Designing a minibinder for a RimK family ligase

The target is an alpha-L-glutamate ligase of the RimK family from Eubacterium: MIGWLIYSAVDVEKNKYYIQMYKDKFKEHFIEIKLVIVEELENMEQYVKCNKVDFAINRSRNHIMGELLEQKGVRVFNSSSVTRIANNKGITYEFLKDVVPFLAVKYGNEIIESKIENKGFEYPYVIKSCSGHGGSQVFLVNNSKEEEQAVKAMNGQEYVVQQCCSDLGRDVRVYIIGNKIIKAVLRTSTESFKSNYSLGGKVQEYTLNNEEKAMVERIVDKLPQDYAGIDFTFNNGKAVFNEIEDAVGARMLYQVSDIDIVEMYIKYILEQLSKE

The starting design is a minibinder of 94 residues: MSKKLKIAKEFDEFDKKLLKKIEPEIEKFLESLPKDKEYEFYAVIEPDGDLDLILIAENFTEEEIEAFEKLADEVERKYGIRPTMIYISEVLNR

Predicted starting complex, target first:
Amino acid sequence: MIGWLIYSAVDVEKNKYYIQMYKDKFKEHFIEIKLVIVEELENMEQYVKCNKVDFAINRSRNHIMGELLEQKGVRVFNSSSVTRIANNKGITYEFLKDVVPFLAVKYGNEIIESKIENKGFEYPYVIKSCSGHGGSQVFLVNNSKEEEQAVKAMNGQEYVVQQCCSDLGRDVRVYIIGNKIIKAVLRTSTESFKSNYSLGGKVQEYTLNNEEKAMVERIVDKLPQDYAGIDFTFNNGKAVFNEIEDAVGARMLYQVSDIDIVEMYIKYILEQLSKE
Amino acid sequence: MSKKLKIAKEFDEFDKKLLKKIEPEIEKFLESLPKDKEYEFYAVIEPDGDLDLILIAENFTEEEIEAFEKLADEVERKYGIRPTMIYISEVLNR
């Protein structure tokens, strides 16, 4: 059995120890893991068509690769739908607008508002590129002049505009394996230096309250996920959805607990493959 | 007048080495900026390992944005990590 471990080139060095962990752990189960780097492929469609693959672990954030594999009948962890929805902020918010509270988002010429909590735009707000392709651009804007400059700088790239949260310097990442909450981690800023931006952070284990847990459960009910991070921030003391990380990094969880989340994910994948 | 580079907390030896390696590239970038305008610059490795480069100024010209993008390209090319470029518009004091 051959599995593909798919990364974007920019993530390989940063994740080299996790890549080796995948290879070693699957080898213990007589499964070969082949590292596939998206940017090294001349033609993704041809590569998928012409090469042996029994399953794939897609950490490249490239949903097209996942779609091509799925069209060939290959199980992909996470699915291409998860990758597509998670990695475009506008698509994420539109998909979740009847599921979770969030601050209003502008995507293209449309305003996306949560049906659970709805609030109009007020400055300051953030303009973000939608794509993780080669890095993100983020502009904090205080007025329409700054907004116009940021939009020009995007130069035709897809972007979102989002209201800044009132409770700066706190966010939570919830780790999911197989649609189940594994653990939550709180980041708190050590210092706030500008209006809506904070430096650094301290990480600690976090206990979700009932509302926060219910929000995360609604997300995974609507979008089943093999391994992901669901992030939320706080507005007036209440959790508001921020993003889904389909290629979630394990680093923070290893810092605050003895949970080996990557090993748990590998065991989950092995269980899923045995059920086929 | 005032150009500030601040290093946020690093979480392991890899973070420390990365921040040290990219400082010369950041200094070149800062020296390339107009001298009649105030800037603050921060390099931050977030707890999840993401590298954020933060440029703070009253406004941003197309040339400054292009220069910042070139910095990000060089960091990626030399060190294998693509930073997030964060632009904060703020009136810096004097």

At the starting site, the binder's third strand pairs with the backbone of target Ser136, Val138 and Leu140. Binder carboxylates meet target Lys14, Arg173, Arg187, Lys194 and Arg251, while nonpolar side chains rest on target Phe193, Tyr197 and Leu199. All structures and changes in binding described here are computed, not measured. Each trial makes substitutions in the baseline, the best design so far, and is compared with it.

1. Is the F11Y/E69N variant a weaker or stronger partner for the target? Apparently neither, going by the prediction. In the binder's first helix, Phe11 only grazes target Gly201, Arg251 and Gln255, whereas tyrosine settles against Gln255. In the second helix, the shorter Asn69 gives up the hydrogen bond that Glu69 makes to target Gln137. Gain and loss may cancel, and the starting design remains the baseline.

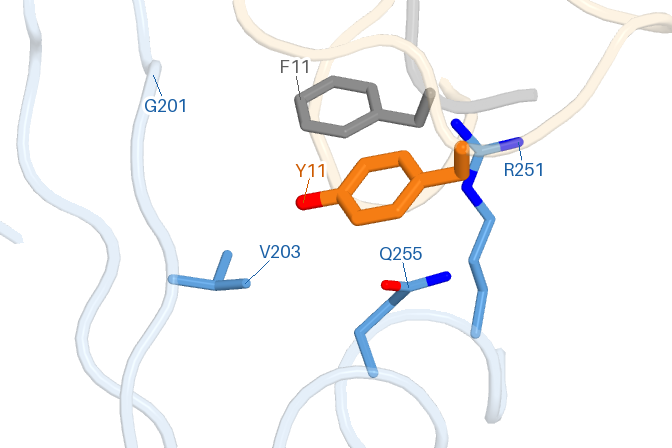
F11Y near target Gly201, Arg251 and Gln255, with the old side chain gray, the new one orange and target residues blue. The close-ups each come from a single predicted structure, whose polar contacts are dashed; a bond that most other predictions lack is treated as absent in the text.

2. Should I expect P83D/I88F to boost binding? No, a decline is predicted. Binder Pro83 lies in a loop that skims target Gly135 and Ser136, and Ile88, in the third strand, packs against target Leu140 and Tyr197. The variant cannot be placed reliably, so its contacts are unknown. Losing proline's rigidity or fitting a ring into isoleucine's space might disturb the strand; neither change is kept.

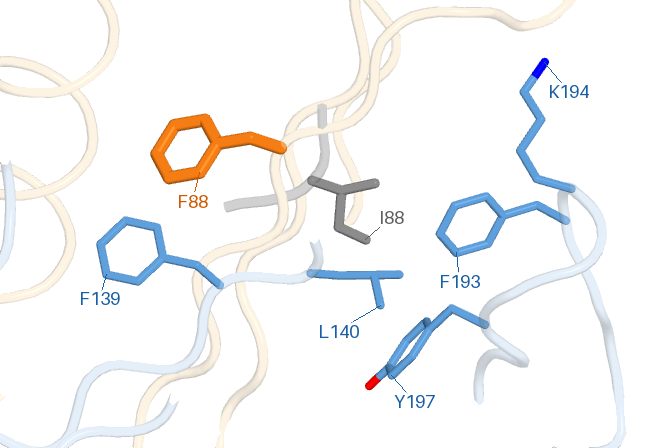
I88F with target Phe139, Leu140 and Tyr197.

3. Any binding penalty from E40Q/I86R? None is predicted, and no bonus either. Neutral Gln40, in the binder's first strand, loses the salt bridge to target Lys194. In the third strand, Arg86 leaves target Tyr197, where isoleucine packs, and only brushes Val138. Binder Ile7 meanwhile gains packing on target Tyr254. The lost contacts seem dispensable or compensated, and the baseline stands.

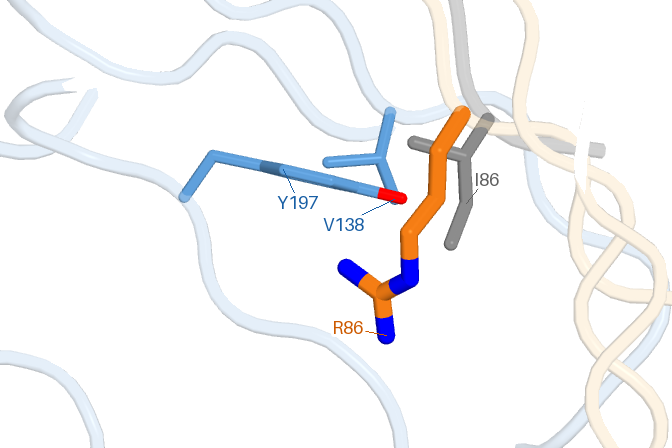
I86R beside target Val138 and Tyr197.

4. Is the A8P/Y42H/P47L/E58L variant a weaker or stronger partner? Much weaker, the prediction suggests. In the baseline, binder Pro47 nestles among target Arg187, Gly201, Val203 and Met252, with a backbone hydrogen bond to Arg251, and Tyr42 rests on target Phe193 and Leu199. Binder Ala8 and Glu58 have little or no contact. No dependable pose emerges for the variant, which is dropped. Leucine may fit the proline's niche poorly, or Pro8 may disrupt the first helix.

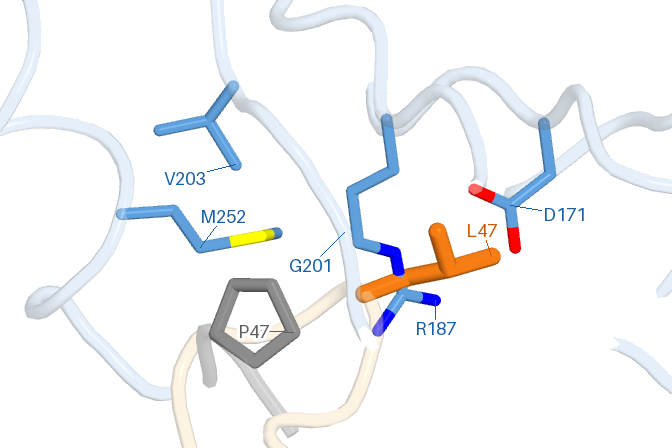
P47L, with the variant laid onto the earlier design's pose, among target Arg187, Gly201, Val203 and Met252.

5. Should I expect I45Q/E90S to boost binding? No, expect a decline in computed binding. Binder Ile45, in the first strand, hardly reaches target Arg251, while Glu90, in the final loop, forms a salt bridge with target Lys194. Serine cannot supply that charge, and a polar Gln45 might unsettle the binder's fold. With the variant's position uncertain, both ideas remain conjecture. The baseline is unchanged.

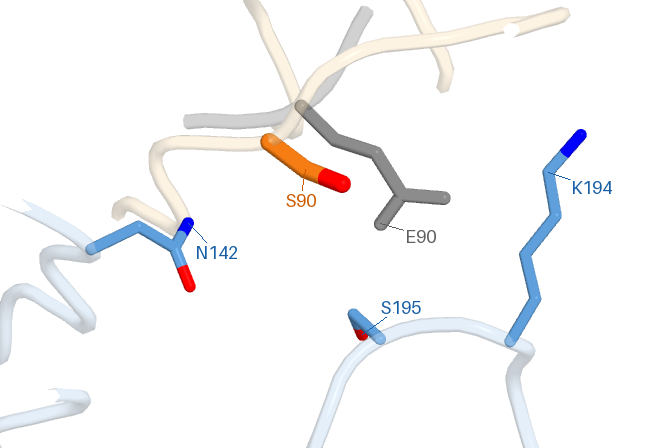
E90S near target Asn142, Lys194 and Ser195.

6. Any binding penalty from A8V/M85K/Y87L? Yes, a penalty is predicted. Binder Met85 and Tyr87 pair with the target's strand through their backbones, and their side chains lie on target Gln137 and Phe139, respectively. Binder Ala8 has no lasting contact, though valine suits a helix less well than alanine. The variant has no reliable pose to explain the result, and it is set aside.

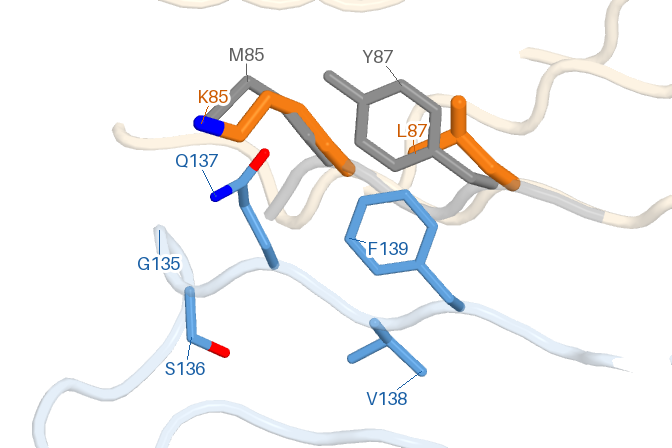
M85K and Y87L along target Ser136, Gln137, Val138 and Phe139.

7. Is the F11Y/Y42E/F60Y/S89G variant a weaker or stronger partner? Stronger, it appears from the model. Binder Tyr11 now hydrogen-bonds to the backbone of target Lys14 and packs against Tyr17, Tyr18 and Arg251. Binder Phe60, in a loop, only skims target Gln149, but Tyr60 lies on Phe139 and Glu146 and bonds to the Leu140 backbone. Binder Gly89 trades serine's contacts with target Asn142 and Glu146 for backbone pairing with Leu140, and Glu42 meets target Lys194 in place of tyrosine's nonpolar partners. The added hydroxyls and longer strand pairing plausibly help, although F11Y brings no net predicted gain in trial 1, so context seems to matter. All four substitutions enter the baseline.

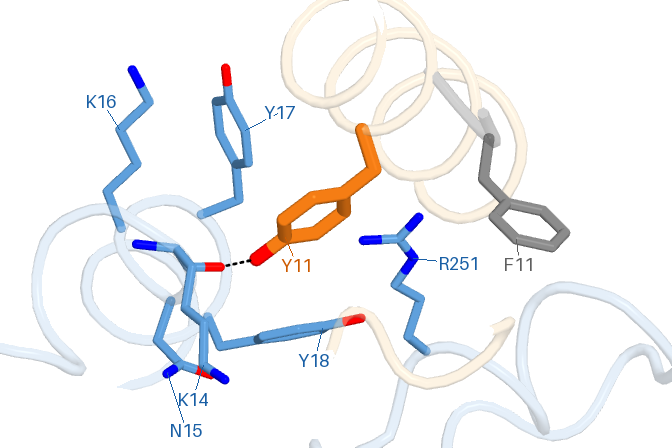
F11Y, with the old binder laid onto the new pose, near target Lys14, Tyr17, Tyr18 and Arg251.

8. Should I expect Y11D/E42T/Y60M to boost binding? No, the model points to a decline. Binder Asp11 still touches target Arg251 but loses Lys14, Tyr17 and Tyr18. Binder Met60 keeps the packing on target Phe139 and Glu146, yet has no hydroxyl to offer Leu140, and Thr42 lets go of target Lys194. This fits the idea that tyrosine's ring and hydroxyl work together, though no single change is isolated. The baseline holds.

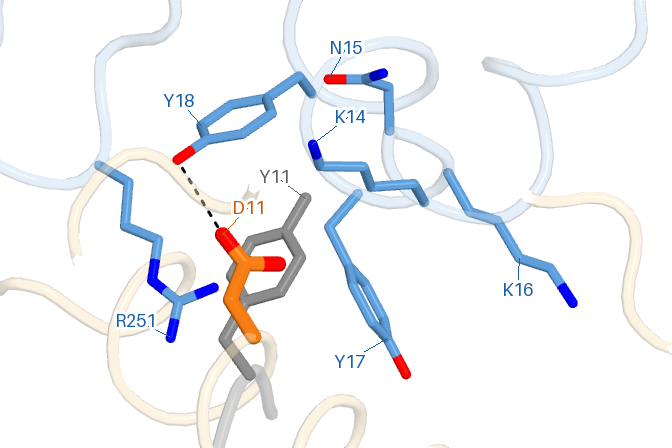
Y11D with target Lys14, Tyr17, Tyr18 and Arg251.

9. Any binding penalty from Y60L/Y87F/G89S? Yes, there is a computed penalty. Binder Leu60 loses tyrosine's hold on target Phe139, Leu140 and Glu146, and Ser89 swaps backbone pairing with Leu140 for bonds to Asn142 and Glu146. Binder Phe87 keeps its predecessor's contacts, making positions 60 and 89 the likelier causes. The binder also shifts, pulling its Lys4 away from target Tyr254, Ser257 and Asp258. Nothing is carried forward.

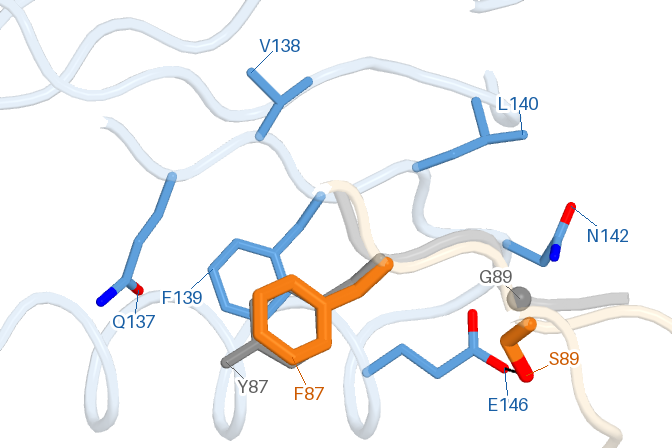
Y87F and G89S near target Val138, Phe139, Leu140, Asn142 and Glu146.

10. Is the E69N/M85K variant a weaker or stronger partner? Stronger, according to the prediction. Binder Lys85 preserves methionine's backbone pairing with target Ser136 and Val138, and its long side chain likewise lies on Gln137. Binder Asn69, like the glutamate in this baseline, only brushes target Gln137, while binder Thr84 gains packing on target Ser136. These small differences do not really explain the gain. Both substitutions join the baseline, although each appears in an earlier combination that is not kept.

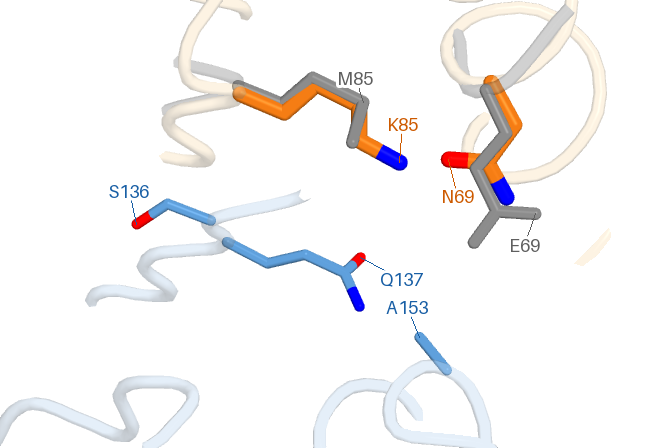
M85K and E69N near target Ser136, Gln137 and Ala153.

11. Should I expect D52H/E62L/Y87L to boost binding? Yes, a boost is predicted. In the binder's second strand, Asp52 scarcely reaches target Tyr197, whereas histidine hydrogen-bonds to its backbone. In the second helix, Leu62 keeps the backbone bond to target Gln149 and adds packing on Lys152 and Ala153, whose hydrocarbon surfaces should suit leucine. Binder Leu87 retains the strand pairing and the contact with target Phe139, so a ring seems unnecessary there. Binder Glu46 also gains a bond to the backbone of target Leu199. The three substitutions pass into the baseline together.

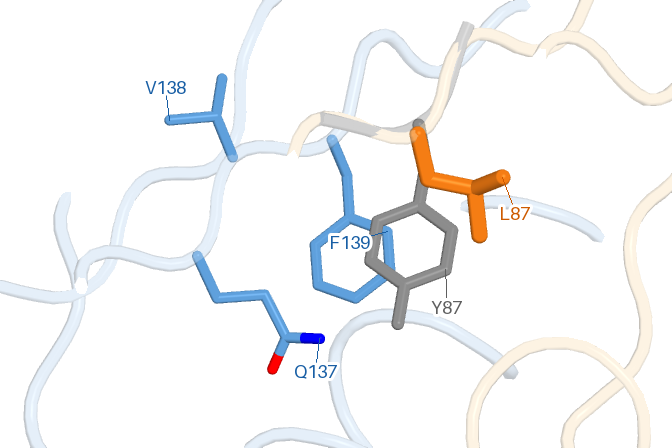
Y87L beside target Gln137, Val138 and Phe139.

12. Any binding penalty from K3F/Y60Q/K85Y? Yes, a heavy one is predicted. Binder Gln60 abandons target Phe139, Leu140 and Glu146, and Phe3 loses lysine's faint contact with target Met21. Binder Tyr85 keeps the strand pairing and even adds a hydrogen bond to target Gln137. Elsewhere, binder Arg82 gains a salt bridge to target Asp11 but approaches the like-charged Arg61. Losing Tyr60 is a plausible cause, in line with trials 8 and 9. The baseline stays.

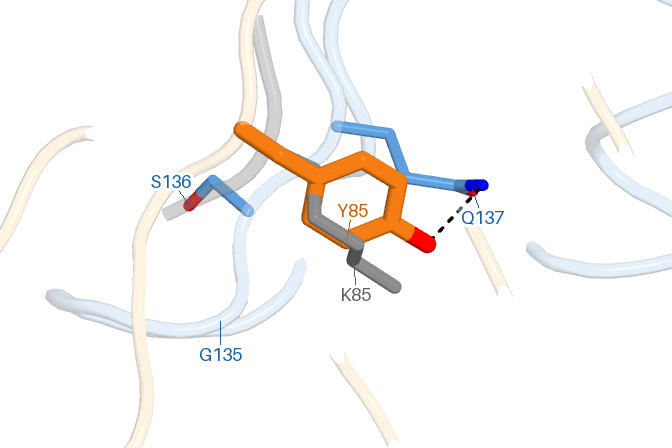
K85Y next to target Gly135, Ser136 and Gln137.

13. Is the D50G/E76D variant a weaker or stronger partner? Weaker, in the model. Glycine removes the salt bridge from binder Asp50, in the second strand, to target Lys14. In the second helix, the shorter Asp76 barely reaches target Val10, on which glutamate packs. Binder Asp48 also loses its salt bridge to target Arg187, though binder Glu46 picks one up. Both charge and reach may matter here, and the variant is discarded.

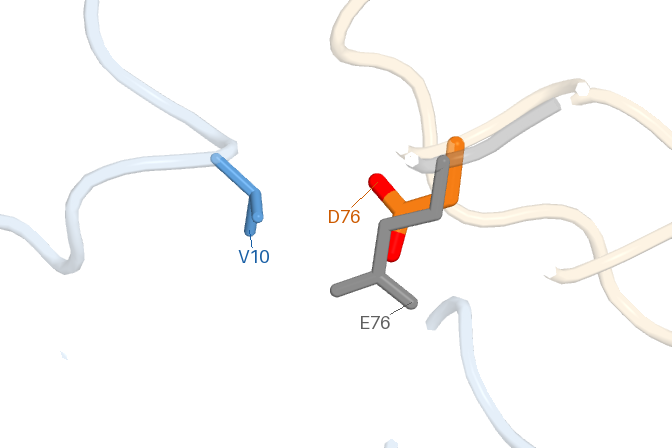
E76D beside target Val10.

14. Should I expect K4H/E46W/E76V to boost binding? No, expect a steep decline in predicted binding. Binder His4 moves to target Met21, giving up lysine's contacts with Tyr254, Asp258 and Asp260. The bulky Trp46 packs on target Arg187, Thr188, Gly201 and Val203 but forfeits the bond to Leu199, and binder Val76 leaves target Val10. The whole binder shifts, and its Asp50 parts from target Lys14. The new packing apparently cannot make up for these losses, so the baseline is retained.

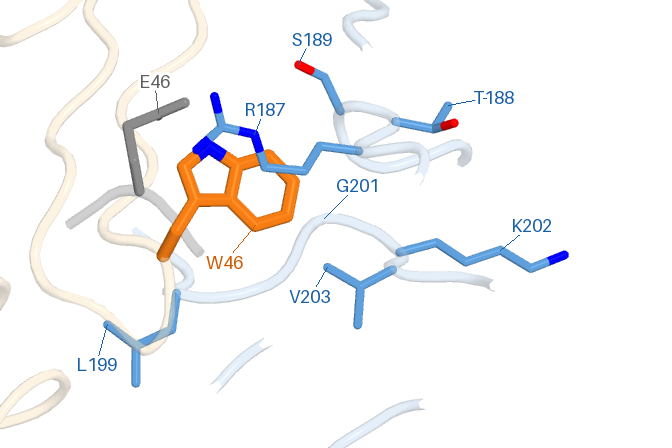
E46W among target Arg187, Thr188, Leu199, Gly201 and Val203.

15. Any binding penalty from D15E/D50V/E90L? Yes, the computed penalty is large. Binder Glu15 maintains the salt bridge to target Arg251, and Leu90, like the glutamate it replaces, only grazes target Asn142. The clearest change is at binder Val50, which cannot form a salt bridge with target Lys14. As in trial 13, binder Asp48 also loses target Arg187, suggesting that Asp50 helps seat this acidic turn. None of the substitutions is kept.

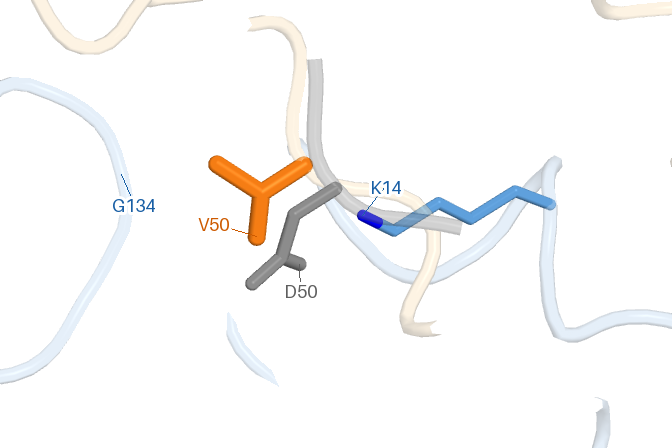
D50V near target Lys14 and Gly134.

16. Is the E40W/G49T/K85L/L87Y variant a weaker or stronger partner? Far weaker, by prediction. Binder Trp40 gains packing on target Phe193, and Thr49 makes a backbone bond to target Lys14 that glycine lacks. Binder Leu85 and Tyr87 keep the strand pairing, but Leu85 no longer lies on target Gln137. Binder Glu46 and Pro47 lose target Leu199 and Gly200, respectively. Replacing the flexible Gly49 may distort the neighboring turn, although the contacts cannot assign blame. The baseline is unchanged.

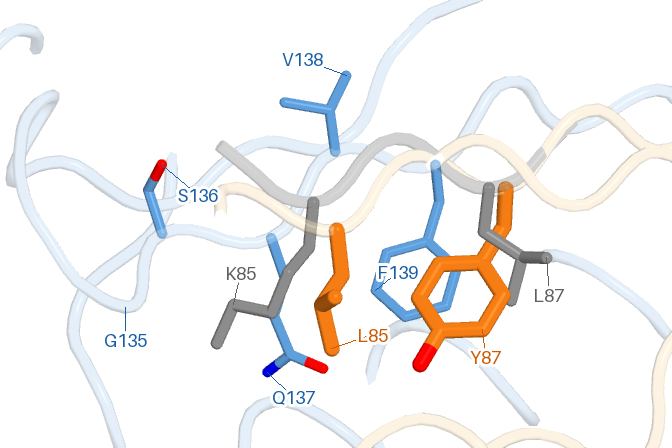
L87Y and K85L along target Ser136, Gln137, Val138 and Phe139.

17. Should I expect I81N/L87Q to boost binding? No, a sharp decline is predicted. Binder Gln87 loses leucine's backbone pairing with target Val138 and Leu140 and its packing on Phe139, merely resting on Val138. Target Ser136 now pairs with binder Thr84 and Ile86 instead of Lys85, so the strand appears to slip out of register. A nonpolar side chain at 87 may help hold the alignment, but Asn81, replacing a loop isoleucine that brushes target Val10 and Lys14, could also contribute. The variant is dropped.

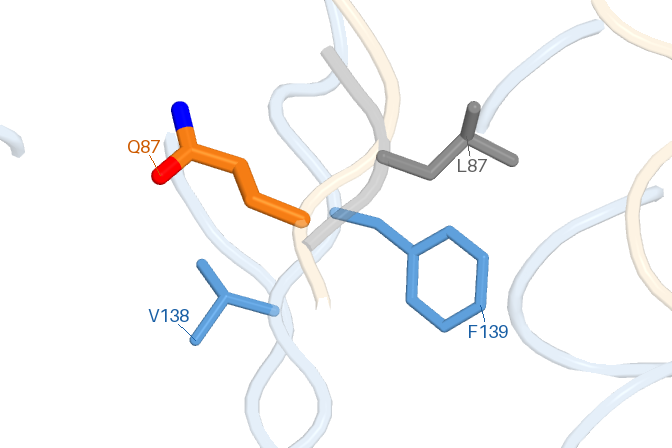
L87Q beside target Val138 and Phe139.

The best design overall comes from trial 11. It carries F11Y/Y42E/D52H/F60Y/E62L/E69N/M85K/Y87L/S89G, has a confidently modelled interface, and is predicted to bind far better than the starting design.

Its sequence is: MSKKLKIAKEYDEFDKKLLKKIEPEIEKFLESLPKDKEYEFEAVIEPDGDLHLILIAENYTLEEIEAFNKLADEVERKYGIRPTKILIGEVLNR

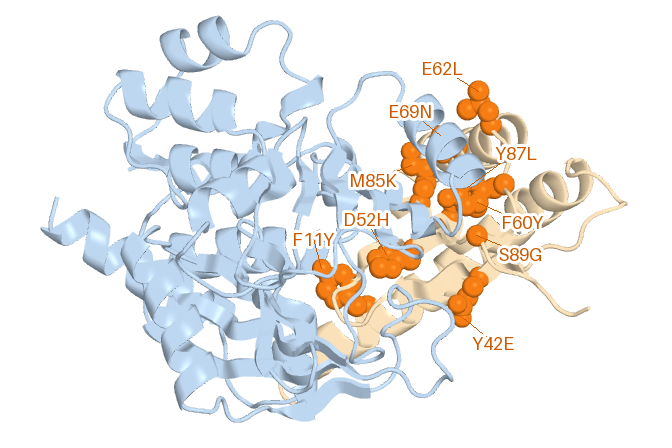
The whole final complex, with the target pale blue, the binder pale orange and side chains that differ from the start shown as orange spheres.

The predictions favor a binder that pairs its backbone with target Ser136, Val138 and Leu140 through positions 85, 87 and 89. The preferred combination has lysine at 85 lying along target Gln137, a nonpolar leucine at 87 against Phe139, and glycine at 89. Tyrosines at binder positions 11 and 60 each supply a ring for packing and a hydroxyl for the target backbone, at Lys14 and Leu140 respectively. Binder His52 reaches the backbone of target Tyr197, and Leu62 covers target Lys152 and Ala153.

They also favor keeping acids opposite the target's basic residues: binder Asp15 with Arg251, Asp48 with Arg173 and Arg187, and Asp50 with Lys14. Binder Lys4, Glu46, Pro47 and Glu76 add contacts worth preserving. The changes to avoid are removing either tyrosine, neutralizing position 50, adding bulk to the turn from 46 to 49, and putting a polar side chain at 87. Since every trial changes several residues at once, these preferences are inferences from combinations.